# Interface changes in a minibinder against an Omnitrophica DUF1844 protein

The target was the DUF1844 domain-containing protein from an Omnitrophica bacterium.

Target sequence: MDHLSGAHEDKQRNVDVNFVNYITSLGLQALIFLGETPSPISGRTEKNLDQARILIDTLVMLQAKTRGNLNEQEDSLLTASIYELQIKYTEVIKADGFLGEEER

Starting minibinder: SSELERLFDEVREALGRVFPGNPRAYEQYVETLAPIVRLAKGDDDDPDAEPRVSRAFRILARILRAV

Computed backbone of the complex, before any changes:
């Protein structure tokens, strides 16, 4: 009699759809604030680097708060989101010709 | 542009892998992205719109492929 077996084989592909949608929505919003894509709602560029930073920091906070509660795919999504958006943030700051530390 | 269309195809394919058997989640996400593609392609006054959105979709594709 097998009470506890069999549930594992498909679990690693069974991401929480709400989690994936939420994380990727935050990522898209960060790309909008980075000026990389127009807002799909307003149709306008809404570049705001302070808000982009806040969203990226929110993803980092979520990573800490979800420690031990994500499967491999969910963890990879969150890790990749933070990594890619931090790199892009740095690229956008550099393209502006200023690395931010000089600001009074 | 063929690059933006190619990247949108890559994102859709990745979304299909992330949401297998969840057509509602897949469709909702594609419906969010499709206006961005149309805006970038339809903006005759901004020649940088398509390259810029292409770079954003490349990022999104890399993120989704990590899943």
């Amino acid at each position: 009699m097998d009470h506890l077996s069999g549930a594992h084989e498909d679990k690693q592909r069974n991401v929480d759809v709400n989690f994936v949608n939420y994380i990727t929505s935050l990522g898209l919003q960060a790309l909008i604030f980075l000026g990389e894509t127009p807002s799909p709602i307003s149709g306008r560029t809404e570049k705001n680097l302070d808000q982009a930073r806040i969203l990226i920091d929110t993803l980092v906070m979520l990573q800490a708060k979800t420690r031990g509660n994500l499967n491999e795919q969910e963890d990879s999504l969150l890790t990749a989101s933070i990594y890619e958006l931090q790199i892009k943030y740095t690229e956008v700051i550099k393209a502006d010709g200023f690395l931010g530390e000089e600001e009074r | 542009s063929s690059e933006l269309e190619r990247l949108f195809d890559e994102v859709r394919e990745a979304l299909g892998r992330v949401f297998p058997g969840n057509p509602r989640a897949y469709e909702q996400y594609v419906e969010t992205l499709a206006p961005i593609v149309r805006l970038a392609k339809g903006d005759d006054d901004d020649p940088d719109a398509e390259p810029r959105v292409s770079r954003a979709f490349r990022i999104l594709a890399r993120i989704l492929r990590a899943v």

All structures were predicted, and each effect came from comparing computed assessments of the interface, not from measurement.

## The binder's third helix and outlying positions

The first variant changed R to L at position 62, in the binder's third helix, where the arginine lay against target E84 and formed a salt bridge with it. It scored below its parent, the starting design. Leucine still touched E84 but could not pair with its charge, which suggested that the salt bridge was useful.

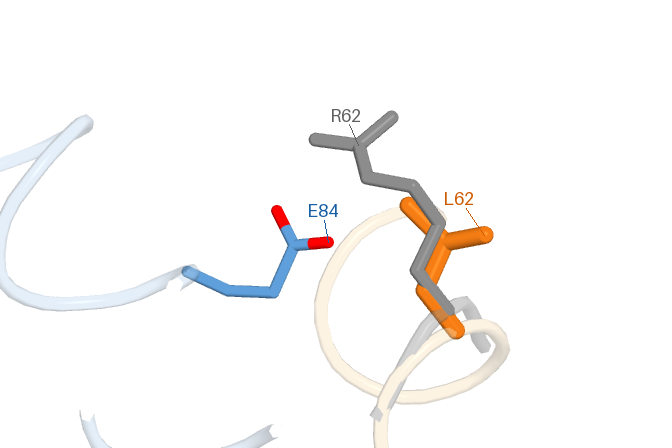
R to L at position 62 beside target E84, with the old side chain gray, the new one orange and the target blue. Dashes in these pictures mark polar contacts in a single prediction; the text follows the consensus of the predictions, so the two can differ.

Next door, I to Y at position 63 replaced a side chain resting on target S81 and E84. Predicted binding was greatly reduced. No reliable pose emerged, so it was only a guess that the ring was too bulky to sit against this target helix.

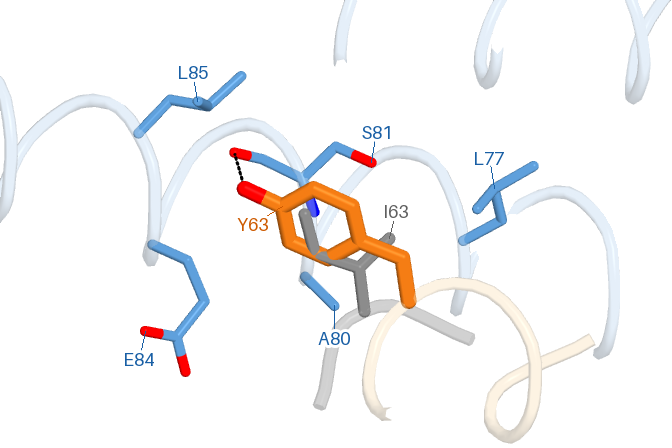
I to Y at position 63, with target L77, A80, S81, E84 and L85.

One variant paired Q to M at position 28, in the second helix, with A to R at position 56, in the third. The glutamine had grazed target N21, and the alanine had sat against target E36. The pair scored far below the parent and could not be placed with confidence. Arginine may have crowded the target loop, but neither change was tested alone.

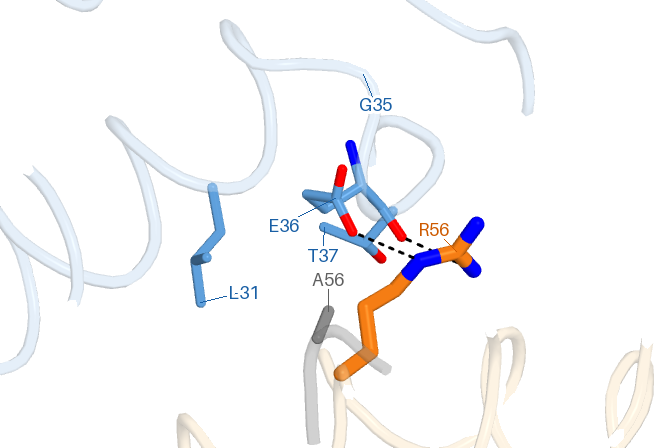
A to R at position 56, with target L31, G35, E36 and T37.

P to S at position 20, in a loop, came together with P to R at position 51, in the third helix. Binder P20 had only brushed target R13, and P51 had no lasting target contact. This variant was a far better predicted binder and became the parent, carrying both changes forward.

Neither new residue held a steady contact. Elsewhere, binder I59 gained target E84, while binder I36 lost target L28 and binder V67 lost target Q73, shifts that did not explain so large a gain. Removing a proline may have let the backbone settle more favorably, though the two changes could not be credited separately.

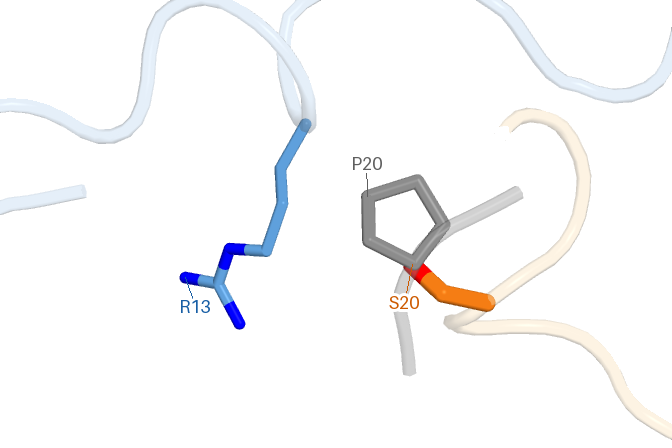
P to S at position 20, with target R13.

## The second and third helices against the target's loop and helices

L to E at position 39, in the second helix, was combined with V to Q at position 67, the binder's C terminus. The leucine had covered target loop residues P38 and G43, and the valine had met target L77. Predicted binding was sharply reduced. Glutamate only skimmed G43, and glutamine scarcely reached target E72 and S76. Trading two nonpolar contacts for polar groups probably did the damage, in unknown shares.

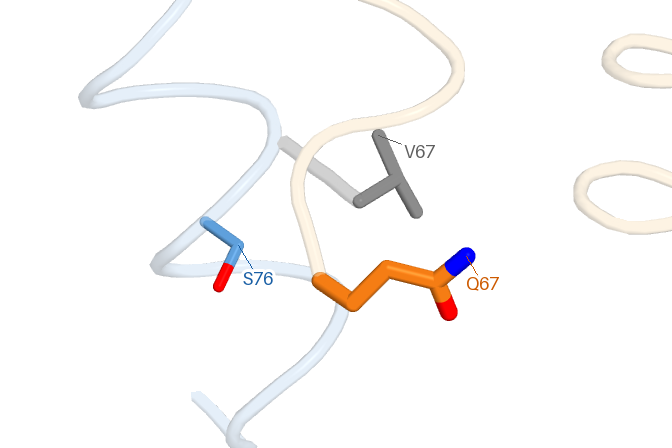
V to Q at position 67 near target S76, with the old binder superimposed on the new pose.

Another pair was T to W at position 32, in the second helix, and I to M at position 63. The threonine had lightly touched target L28 and P40, while the isoleucine had rested on target S81 and E84. The result was a much poorer predicted binder. Tryptophan made fuller contact with L28 and P40, whereas methionine kept S81 but lost E84. Either the added bulk or the altered fit at position 63 could have been responsible.

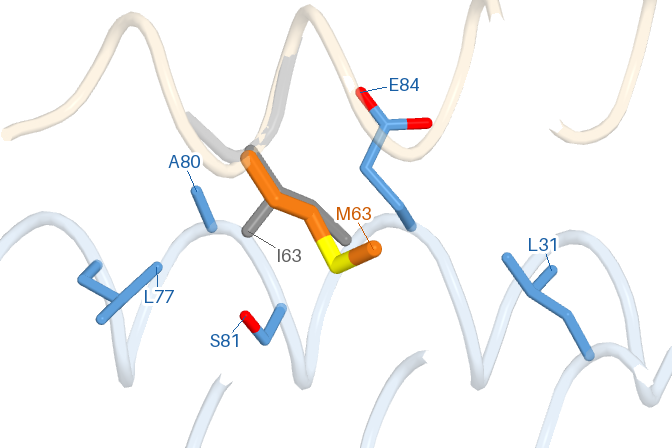
I to M at position 63, with target L31, L77, A80, S81 and E84.

R to T at position 52 replaced a third-helix arginine that hydrogen-bonded to the backbone of target G35 and leaned on E36. The change was expected to reduce affinity. Threonine kept the E36 contact but lost the hydrogen bond, probably because it was too short to reach.

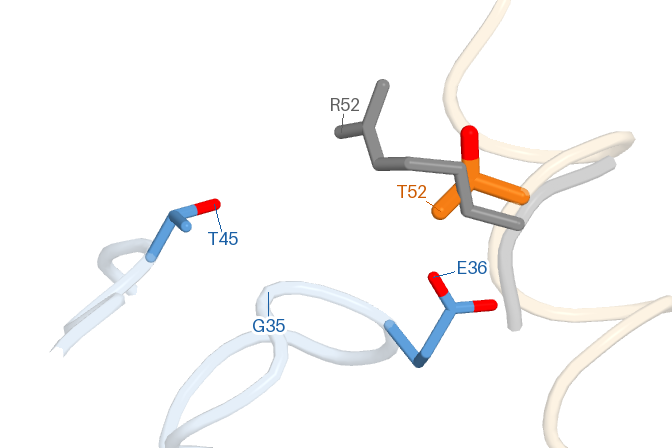
R to T at position 52, with target G35, E36 and T45.

In the second helix, Y to F at position 29 altered a tyrosine that lay on target T24 and hydrogen-bonded to it, backbone included. Predicted binding was essentially unchanged, and the parent was kept. Phenylalanine spread across target N21, T24 and S25, so the hydroxyl's bonds seemed dispensable, or were offset by the ring's wider contact.

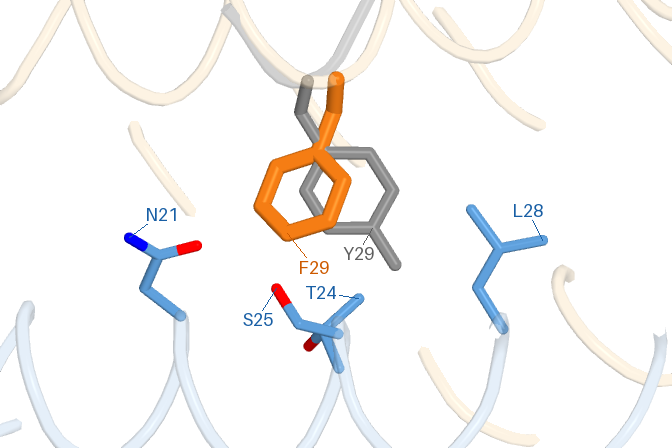
Y to F at position 29, with target N21, T24, S25 and L28.

R to N at position 52 again replaced the arginine that engaged target G35 and E36. This variant scored far below the parent. Like threonine, asparagine retained E36 without bonding to the G35 backbone, supporting the idea that reach mattered. The contacts did not show why it fared worse than threonine.

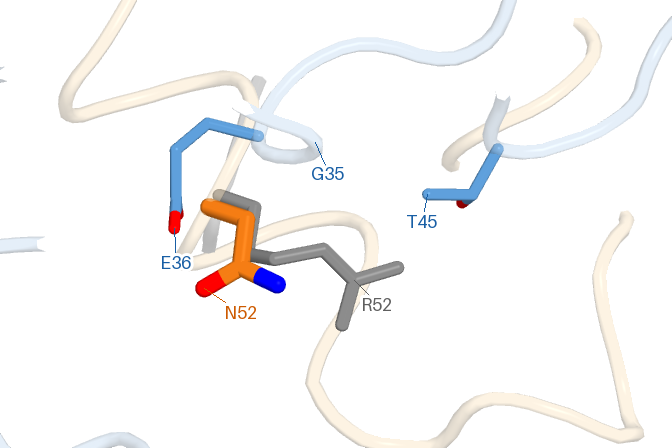
R to N at position 52, with target G35, E36 and T45.

## The binder against the target's helical surfaces

At the end of the third helix, A to R at position 66 replaced a methyl group touching target S76. The variant was a poorer predicted binder. It nevertheless kept S76, added a backbone hydrogen bond with it and reached target A80. Those gains did not account for the result; confining a long, charged side chain may have cost more than it returned.

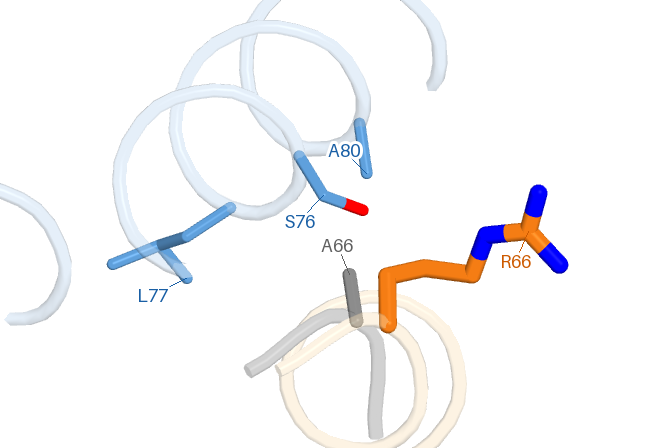
A to R at position 66, with target S76, L77 and A80.

In the first helix, F to Q at position 19 exchanged a ring nestled among target V17, V20 and N21. Predicted binding was strongly reduced. Glutamine made only glancing contact with all three, suggesting that the two valines needed a broad nonpolar partner.

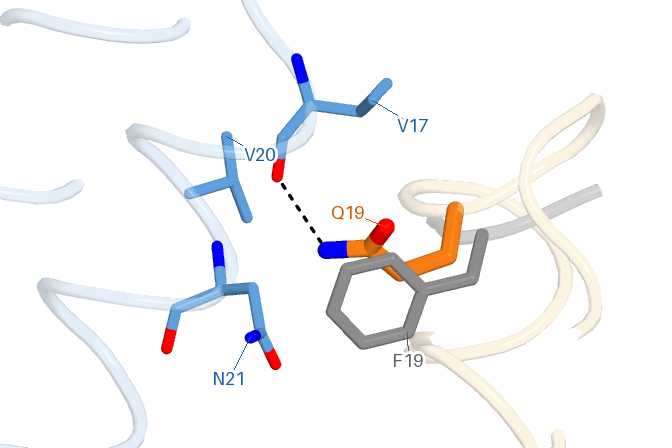
F to Q at position 19, with target V17, V20 and N21.

I to T at position 63 revisited the isoleucine on target S81 and E84. The variant scored about level with the parent and was not carried forward. Threonine held both contacts and added target A80. Since it branches close to the backbone, as isoleucine does, a compact shape seemed more important here than strict hydrophobicity.

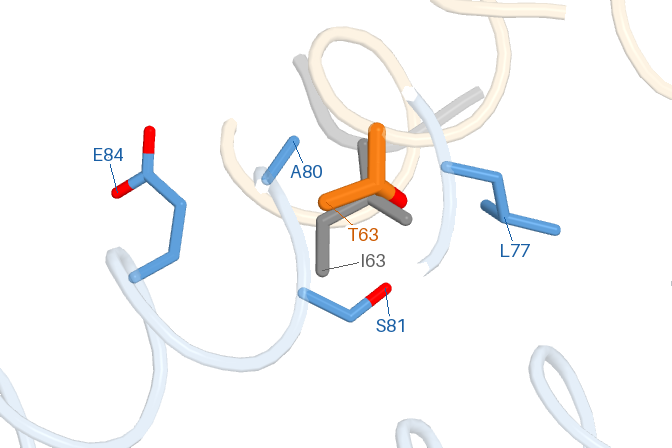
I to T at position 63, with target L77, A80, S81 and E84.

Y to W at position 29 enlarged the ring that lay on target T24 and hydrogen-bonded to it. Predicted binding was improved, and this variant became the parent. Tryptophan hydrogen-bonded to target N21 and covered T24, S25 and L28. Binder T32 also settled onto target P40, although binder V18 and I36 lost contact with target V20 and T37, respectively. The indole probably helped by reaching the nonpolar L28 while offering a hydrogen-bond donor, a combination phenylalanine lacked.

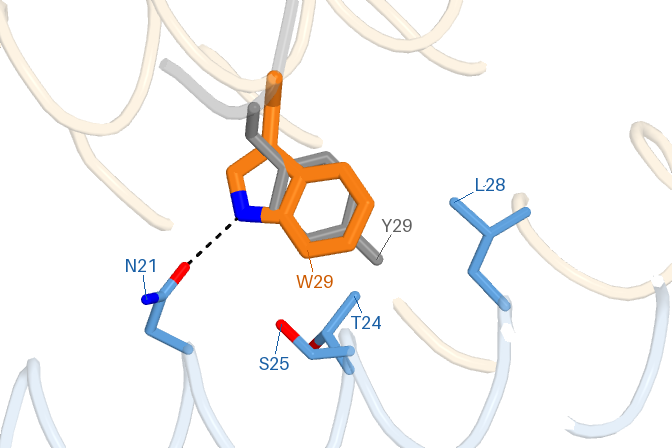
Y to W at position 29, with target N21, T24, S25 and L28.

## The target loop and the helical contacts around it

T to Q at position 32 lengthened the side chain now resting on target P40. Predicted binding was about the same, so threonine stayed. Glutamine touched both L28 and P40 on the target, but the added contact brought no evident benefit.

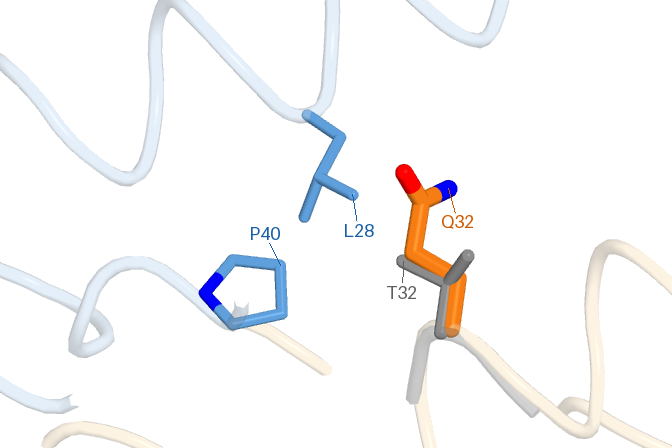
T to Q at position 32, with target L28 and P40.

V to A at position 67 trimmed the terminal residue, which in this parent touched target Q73 and L77. The variant scored on a par with the parent, and valine was retained. Alanine lost Q73 but kept L77, so a small nonpolar group appeared sufficient.

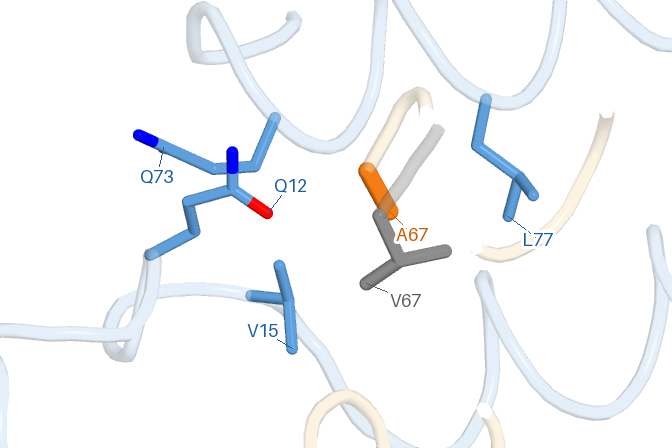
V to A at position 67, with target Q12, V15, Q73 and L77.

V to W at position 53 replaced a third-helix valine that sat on target T37 and shared a backbone-to-backbone hydrogen bond with target E36. The change was expected to reduce affinity greatly. Tryptophan touched T37 and P38, but the backbone bond disappeared. Binder I36 and L39 also lost target P38, and binder R52 lost E36, as though the large ring had wedged the loop away.

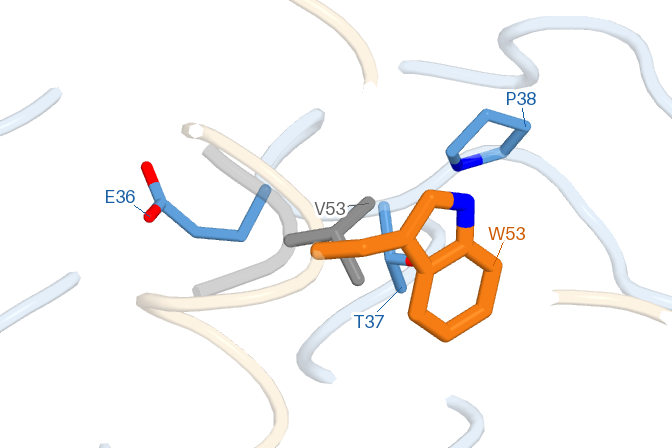
V to W at position 53, with target E36, T37 and P38.

W to H at position 29 was tried alongside I to E at position 63. The tryptophan had bonded to target N21 and covered T24, S25 and L28, and the isoleucine had contacted target S81 and E84. This was a far poorer predicted binder. Histidine kept all of tryptophan's partners except L28, while glutamate left S81 and E84 for target A80. Binder V53 and A56 lost their contacts with target E36, and a new salt bridge from binder R55 to target E91 did not compensate. The smaller ring and repulsion from E84 were both plausible causes, but neither was isolated.

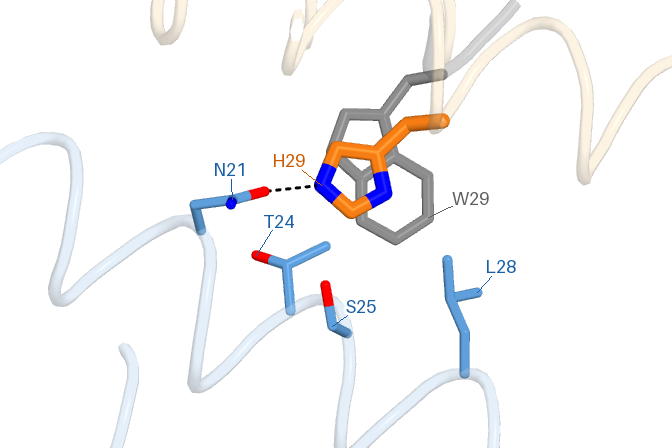
W to H at position 29, with target N21, T24, S25 and L28.

## The interface as a whole

The best design carried P to S at position 20, Y to W at position 29 and P to R at position 51. It scored far above the starting design, with a confidently predicted interface.

Final sequence: SSELERLFDEVREALGRVFSGNPRAYEQWVETLAPIVRLAKGDDDDPDAERRVSRAFRILARILRAV

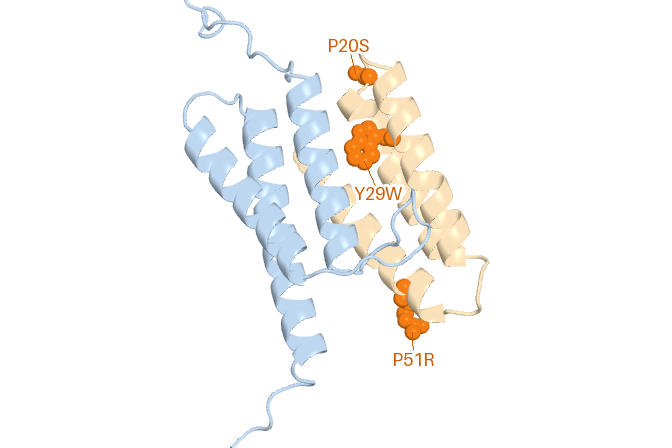
The whole final complex, with the target pale blue, the binder pale orange and the side chains that differ from the start as orange spheres.

The predictions favored aromatic side chains against the target helix spanning V17 to L28: phenylalanine at binder position 19 and, best of those tried, tryptophan at 29. Along the target loop from G35 to G43, they favored a long hydrogen-bond donor, arginine, at binder position 52 and a modest valine at 53. Leucine at 39 and alanine at 56 also seemed worth keeping, though that evidence came from paired changes.

Against the target helix bearing L77 and E84, the preferred binder had a positive charge at 62, a compact branched residue at 63, alanine at 66 and a small nonpolar residue at 67. Beyond the direct contacts, the predictions favored serine and arginine together over the prolines at 20 and 51. They argued against large rings at 53 or 63, shorter side chains at 52, arginine at 66 and a polar replacement for F19.